# Reading the interface of a minibinder against a dioxygenase subunit

The surface this binder covers combines an acidic stretch, a short strand, a helix bearing basic side chains, and neighbouring loops. It belongs to the beta subunit of an aromatic-ring-hydroxylating dioxygenase from Sulfolobaceae. Every structure and binding outcome here is computed, not measured.

Target sequence: MSSQRVLKEEIENFIYREMRLLDEKRYQEWLDLFSDDGVYWIPRWISENNIVENPEDDLNILYLDKSRLEIYIKRILTGMAYTYEPHARTTRLVSNILIGEHTTEDNIQVLCKFIMNMFRAQPHELYGPRMQETLSGDIEYRLKRVNGGFKIKLKKIVLINEPIVGGQIYVI

Starting 75-residue minibinder: GKTIFQQLIEAFEEAKKNGDEKKAAIIYLLYRAAQTDFELAEVADKSSSFEEVAKLAAKKGFLDPAKDLDYLLNN

A model of the two together, with the target as the first chain:
């Protein structure tokens, strides 16, 4: 088995695990996958064909460094995120996993597609009736190899859906 | 009703459309603060308008009350 094939299998297993942690609502374990300099970024569509390119220059759906991401997750874990209750049932599928050409051990680019189905079993005052919603789009990861695995330096999610998420963004 | 974050996005887009870069920058700061400061996020989740959130943000030092908050609320 070639070293490239082994690397791709390791990356695929890491991403599948990352998605499973989110579906199982294991948010602290998920957060621990991020490096200390990690960034979680969901750019906003600013026109039909353009997303936010410089996250410091425009509003994003989310643009969180590790410390801010920790606060975001803590609100969910403590039950103090009013608009997140009750939690939706989710399932995440990821595919079309490609490793970028400009990859180093400290900055492995991984591109993939995802589909996330969400079902809110209870009606929510702000987010509407009991129904299923689907999010989909592209994810770019930047990973750093560490002993026995990887850490996330960047998780960038470009949704094809804007503003159909109903206001409050879930952890994607 | 619209969430505070939806209101802030709309206000930001209007400010950019009108060329009001100062207002857009203030809204950017408020939006980021409201997503990540624990007390601001709680108020933002429960408020019906961003004025309450903006006033608390200024009190907490995220916005200058004389320059940023006054401009935001009066323009």
């Amino acid at each position: 088995m070639s070293s490239q094939r082994v690397l791709k299998e390791e990356i695929e297993n890491f991403i599948y695990r990352e998605m499973r942690l989110l579906d199982e609502k294991r948010y602290q374990e998920w957060l621990d996958l991020f490096s200390d300099d990690g960034v979680y970024w969901i750019p906003r569509w600013i026109s039909e064909n353009n997303i936010v390119e410089n996250p410091e220059d425009d509003l994003n759906i989310l643009y969180l460094d590790k410390s801010r991401l920790e606060i975001y997750i803590k609100r969910i874990l403590t039950g103090m995120a009013y608009t997140y209750e009750p939690h939706a049932r989710t399932t995440r599928l990821v595919s079309n996993i490609l490793i970028g050409e400009h990859t180093t051990e400290d900055n492995i680019q991984v591109l993939c597609k995802f589909i996330m189905n969400m079902f809110r079993a209870q009606p929510h005052e702000l987010y509407g009736p009991r129904m299923q919603e689907t999010l989909s789009g592209d994810i770019e990861y930047r990973l750093k190899r560490v002993n026995g695995g990887f850490k996330i330096k960047l998780k960038k999610i470009v949704l094809i859906n804007e503003p159909i998420v109903g206001g409050q963004i879930y952890v994607i | 009703g619209k969430t505070i974050f939806q209101q802030l996005i709309e206000a930001f887009e209007e400010a950019k459309k009108n060329g009001d870069e100062k207002k857009a920058a203030i809204i950017y700061l408020l939006y980021r603060a409201a997503q990540t400061d624990f007390e601001l996020a709680e108020v933002a989740d429960k408020s019906s308008s961003f004025e309450e959130v903006a006033k608390l943000a200024a009190k907490k030092g995220f916005l200058d009350p004389a320059k940023d908050l006054d401009y935001l609320l009066n323009n």

Each candidate carries substitutions in the binder and is compared with the baseline, the best design so far.

## The acidic stretch

We begin with Q6→E, Y28→K and F38→L. Binder Q6 grazes target G166 and G167, and F38 rests on target R75 and M80. Y28, in helix 2, hydrogen-bonds to the target's P55 backbone and lies against E56, D58 and L59. Which bin fits this candidate: stronger binder, weaker binder or no change?

Result: A much stronger predicted binder, and the new baseline. K28 hydrogen-bonds to the target's E56 backbone and still meets L59. L38 touches target I71, K74, R75 and M80, while E6 only brushes target I164. Binder Y31 loses its bond to target I61. Lysine plausibly suits the acidic surroundings, though no single substitution can take the credit.

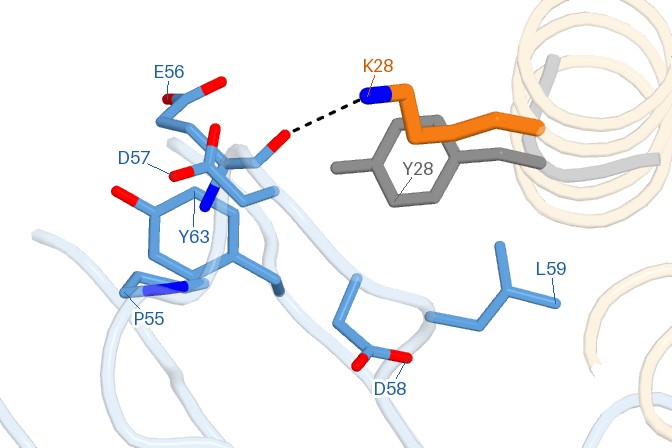
Y28→K beside target P55 to L59 and Y63, with the old side chain gray, the new one orange and target residues blue. In every panel, a dashed line is a polar contact in that particular model; the text goes by what most predictions agree on, which may be fewer bonds.

Next come K16→R and E42→D. Binder K16, in helix 1, scarcely reaches target D57, and E42, in helix 3, leans on target M80. Is this candidate a poorer binder than the baseline?

Result: No, it is predicted to bind better, and both substitutions carry forward. R16 forms a salt bridge with target D58 and a hydrogen bond to the D57 backbone, while D42 has no lasting contact. Binder T3 and I9 also gain contacts with target V165. Arginine's broad, charged tip may help by serving two partners at once.

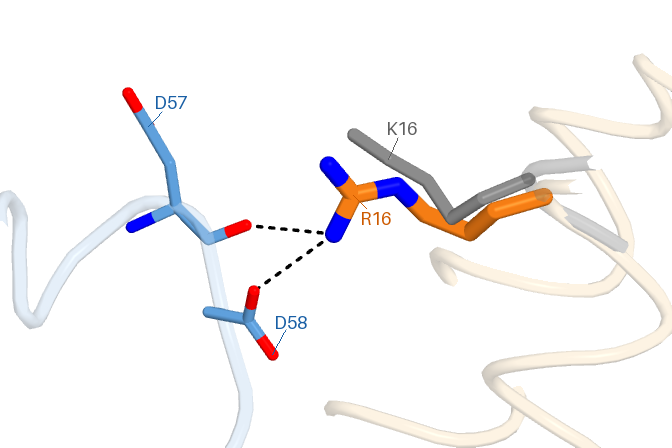
K16→R beside target D57 and D58.

## Helices 1 and 3 and their partners

Consider F5→Y, E13→V and A41→Q. Binder F5 lies on target V165 and G166, and A41 on target R75. E13 forms a salt bridge with target R44 but sits near the like-charged D58. Does binding improve on the baseline?

Result: No, predicted binding declines sharply. Y5 shifts to target G167, V13 hardly reaches R44, and Q41 only skims R75. Binder R32 and Q35 also lose hydrogen bonds. Giving up the salt bridge may cost more than relieving the repulsion saves.

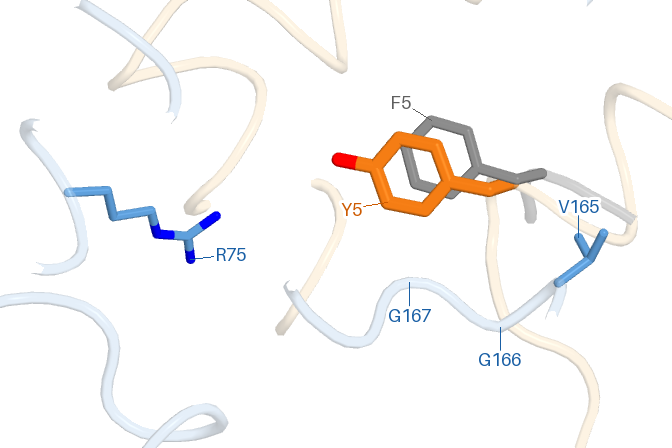
F5→Y with target R75, V165, G166 and G167.

Now take F12→Y, K28→E and D45→E. Binder F12 covers target D58 and L59, K28 bonds to the target's E56 backbone, and D45 grazes target R75. Is this stronger, weaker or unchanged?

Result: Much weaker, by prediction. E45 gains a salt bridge with target R75 and hydrogen bonds to Y82 and T83, and Y12 bonds to target D58. Yet E28 loses the E56 bond, and binder T3 and F5 release target V165. A negative charge facing the acidic stretch may outweigh the added contacts.

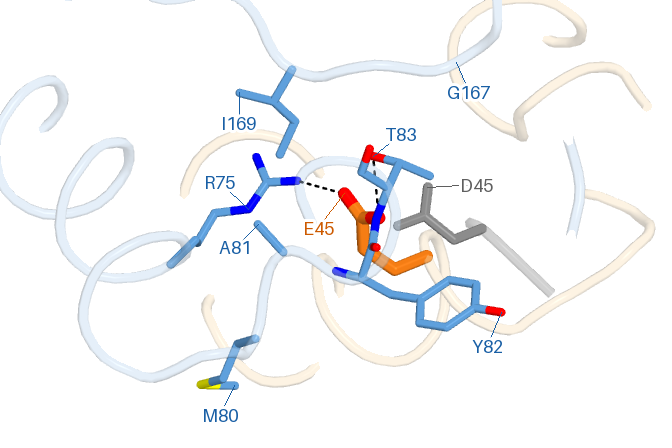
D45→E with target R75, M80, A81, Y82 and T83.

Binder L8 makes only glancing contact with target L59, while E13 pairs with target R44. Do L8→R and E13→M make a poorer binder than the baseline?

Result: Yes, a far poorer one is predicted. R8 remains marginal, M13 merely brushes target R44, and binder T3 and F5 lose target V165. Another uncharged residue at position 13 accompanies a large decline, which suggests that the salt bridge matters.

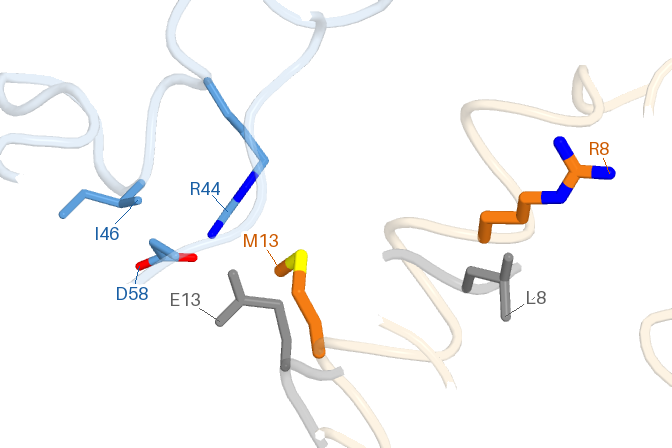
E13→M and L8→R with target R44, I46 and D58.

Try I9→Q, F12→L and the reversion L38→F. Binder I9 nestles against target R44, L59 and V165, F12 against target D58 and L59, and L38 against target K74 and R75. Would you expect improved binding?

Result: No, computed binding falls steeply. Q9 loses target V165 and L12 loses target D58, although F38 adds target I71. A polar residue at 9 and a smaller one at 12 probably erode helix 1's hydrophobic face.

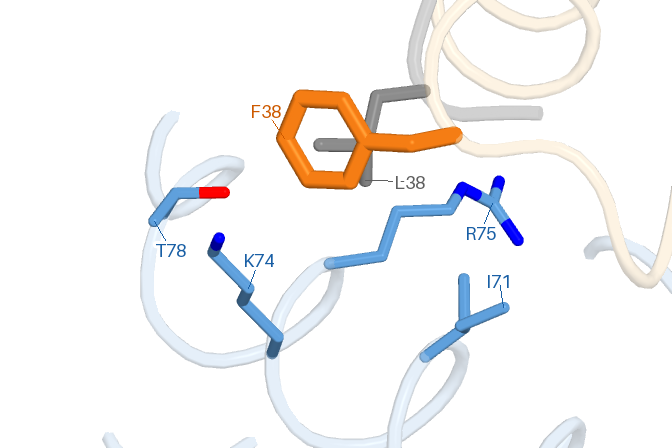
L38→F with target I71, K74, R75 and T78.

Suppose we combine F5→Y, T36→V and A41→G. Binder F5 touches target V165 and G166, T36 touches target R68, and A41 touches target R75. Where does this belong: stronger, weaker or no change?

Result: Weaker in the prediction. Y5 and V36 keep those partners, but G41 nearly loses R75. Binder T3 and R16 also lose their bonds to the target backbone. Glycine removes a packing methyl group and may loosen helix 3.

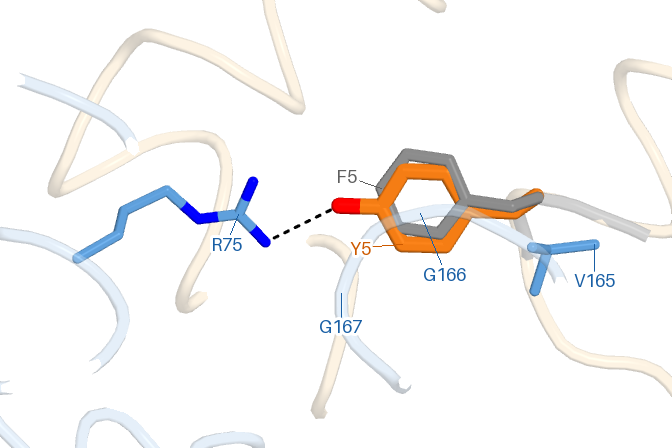
F5→Y near target R75 and V165 to G167.

Turn to F5→R, E21→D and K46→E. Binder F5 sits on the target's V165 loop, E21 has no regular partner, and K46 lies against target Y82. Is this a poorer binder?

Result: Yes, it is modelled as poorer. R5 retains target V165 but approaches the positive R75, E46 leaves target Y82 and grazes L126, and D21 stays unengaged. Repulsion and lost packing may both contribute, despite a new salt bridge between binder D42 and target R75.

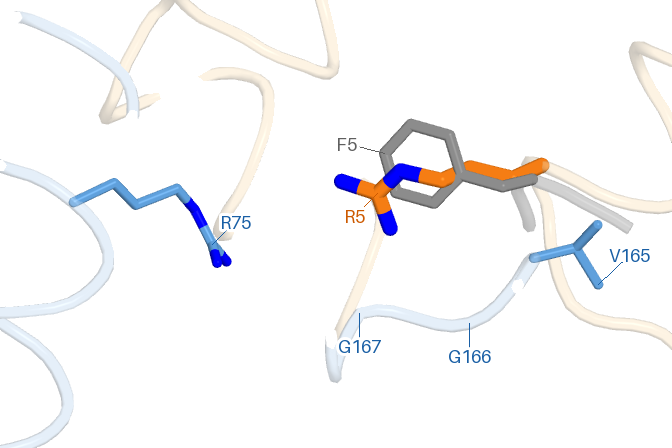
F5→R with target R75, V165, G166 and G167.

## Around target L59 and V165

Here are L8→V, F12→Y and K28→E. Binder L8 skims target L59, while F12 and K28 both rest on it and reach target D58 and E56, respectively. Has binding improved over the baseline?

Result: No, predicted binding drops greatly. V8 loses contact, and Y12 hydrogen-bonds to target D58 and the L59 backbone. E28 again lacks the E56 bond. Charge repulsion remains plausible, but F12→Y accompanies K28→E both times, so their effects cannot be separated.

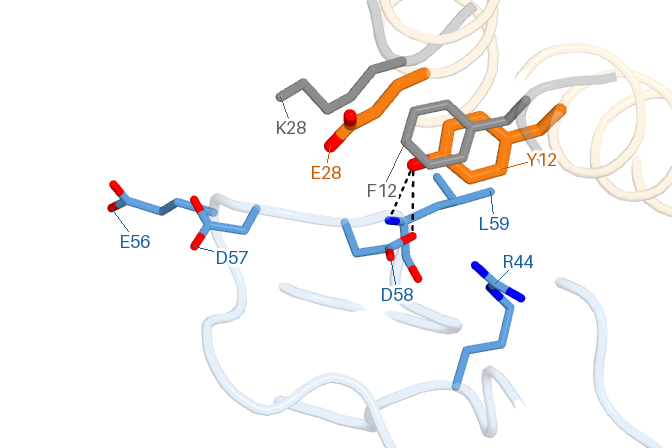
F12→Y and K28→E with target R44 and E56 to L59.

Look at T3→V, A34→E and K46→Y. Binder T3, in the loop before helix 1, hydrogen-bonds to the target's V165 backbone. A34 brushes target R75, and K46 meets target Y82. Stronger binder, weaker binder or no change?

Result: A much weaker predicted binder. Y46 keeps target Y82, but V3 and E34 find no stable partner, and binder I9 loses target L59 and V165. Valine resembles threonine in shape but lacks its hydroxyl, so the loop may have lost a polar anchor.

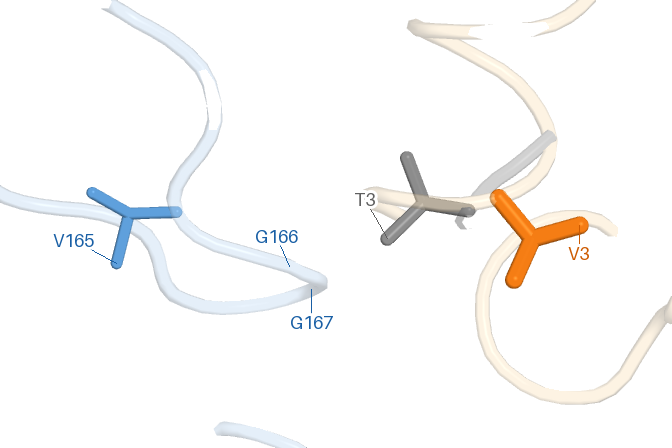
T3→V beside target V165, G166 and G167.

Binder I9 fits among target R44, L59 and V165, and R16 holds target D57 and D58. Is a candidate with I9→F and R16→Y poorer than the baseline?

Result: Yes, far poorer by computation. F9 keeps target R44 and L59 but loses V165, and Y16 makes no persistent contact. Tyrosine cannot replace the salt bridge, and phenylalanine may fit badly where isoleucine sat.

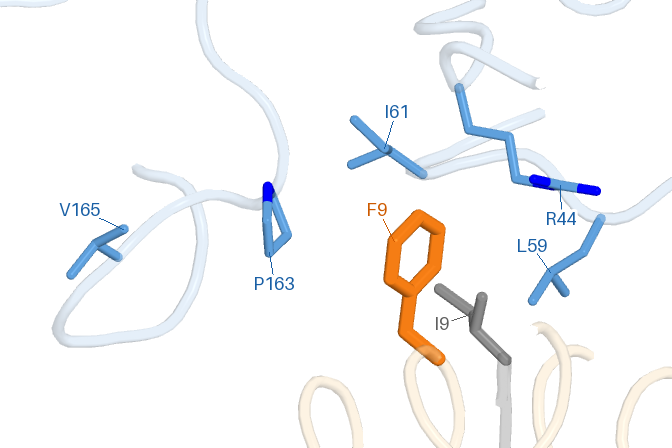
I9→F among target R44, L59, I61, P163 and V165.

Now weigh K28→Q, D42→E and the shorter K46→N. Binder K28 engages target E56 and L59, D42 is unengaged, and K46 rests on target Y82. Can you tell whether binding improves?

Result: It is predicted to decline heavily. Q28 keeps target L59 but bonds to the backbone of D58 instead of E56. E42 regains target M80, N46 loses target Y82, and helix 1 sheds contacts. Removing two positive charges and their long side chains may unsettle the fit.

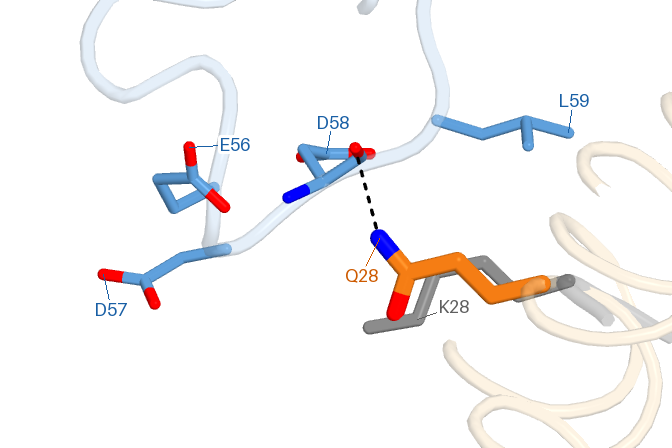
K28→Q beside target E56, D57, D58 and L59.

## The face of helix 2

Consider Y31→L, A41→D and K46→W. Binder Y31 lies on target L59 and hydrogen-bonds to the N60 backbone, while A41 and K46 touch target R75 and Y82, respectively. Which bin would you choose: stronger, weaker or unchanged?

Result: Much weaker, as predicted binding goes. The binder cannot be placed reliably on the target, so there are no contacts to explain the decline.

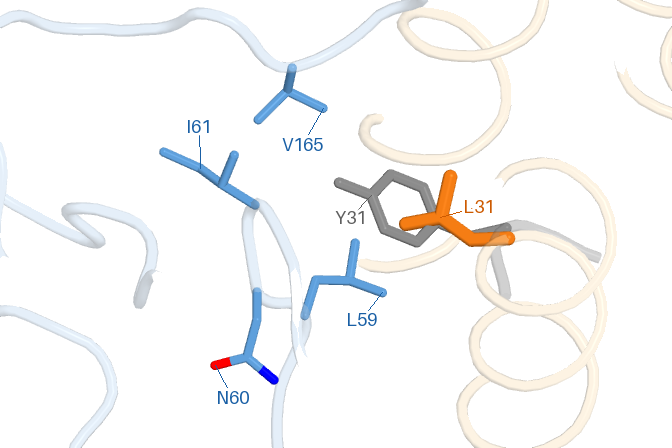
Y31→L with target L59, N60, I61 and V165.

Take F12→R, K28→R and Q35→L. Binder F12 and K28 flank target L59, and Q35 hydrogen-bonds to the target's I61 backbone and, through its own backbone, to target R75. Is this candidate poorer?

Result: Yes, it is expected to bind far more poorly, and its position on the target is uncertain. The cause is unresolved, but adding arginines near an acidic surface is evidently no guarantee of a gain.

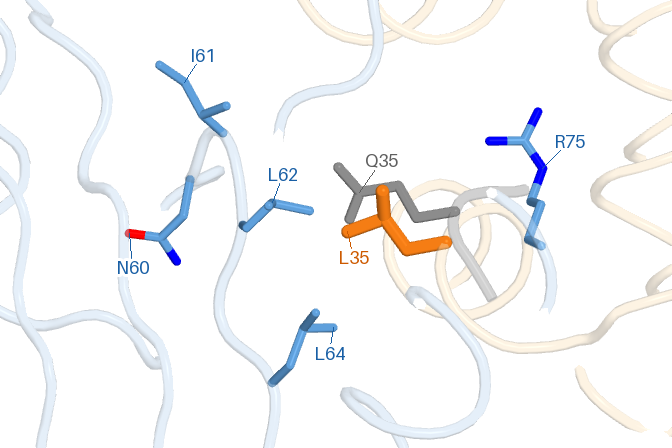
Q35→L with target N60, I61, L62, L64 and R75.

Picture F5→Y, K28→F and K46→Q. Binder F5 meets target V165 and G166, K28 meets target E56 and L59, and K46 meets target Y82. Compared with the baseline, is binding improved?

Result: No, modelled binding declines greatly. F28 lies against target E56, D58 and L59, much like the original tyrosine, but makes no hydrogen bond. Y5 moves to target G167, Q46 disengages, and binder R32 nears the like-charged target R68. This fits a preference for lysine over a ring at 28, without isolating it.

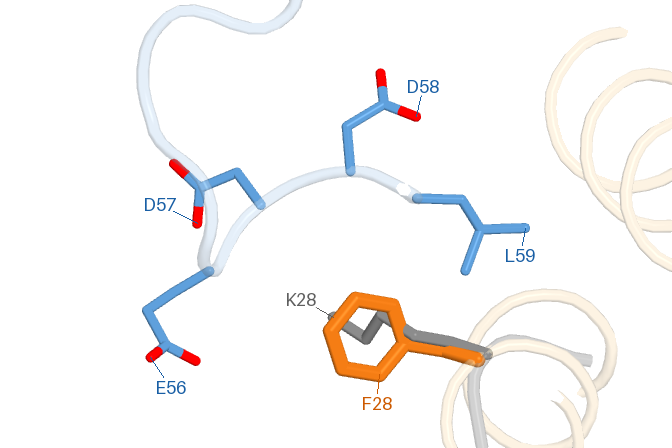
K28→F beside target E56, D57, D58 and L59.

## The whole interface

The best design is the second candidate, carrying Q6→E, K16→R, Y28→K, F38→L and E42→D. It is predicted to bind far better than the starting design, with moderate confidence in the modelled interface.

Its sequence: GKTIFEQLIEAFEEARKNGDEKKAAIIKLLYRAAQTDLELADVADKSSSFEEVAKLAAKKGFLDPAKDLDYLLNN

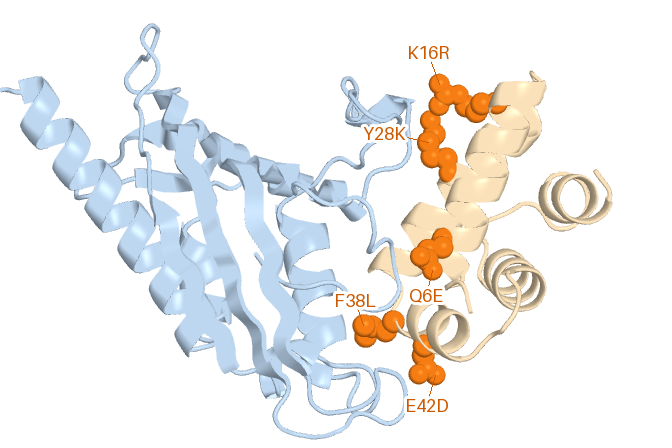
The final complex, with the target pale blue, the binder pale orange and side chains that differ from the start as orange spheres.

What does this target want? Because substitutions always come in groups, each preference is an inference. The predictions favor hydrophobic binder residues F5, I9, F12 and Y31 across target L59 and V165, bordered by matching charges: R16 and K28 at the acidic stretch, and E13 opposite target R44. They also favor hydrogen bonds to the target backbone from binder T3, Y31, R32 and Q35. Binder T36, L38 and a small A41 cover the target's basic helix, with a long K46 reaching target Y82.

The predictions disfavor candidates that remove the charge at binder position 13 or 16, replace lysine at 28, or reshape the hydrophobic face of helix 1. Extra polar contacts elsewhere do not appear to make up for such losses.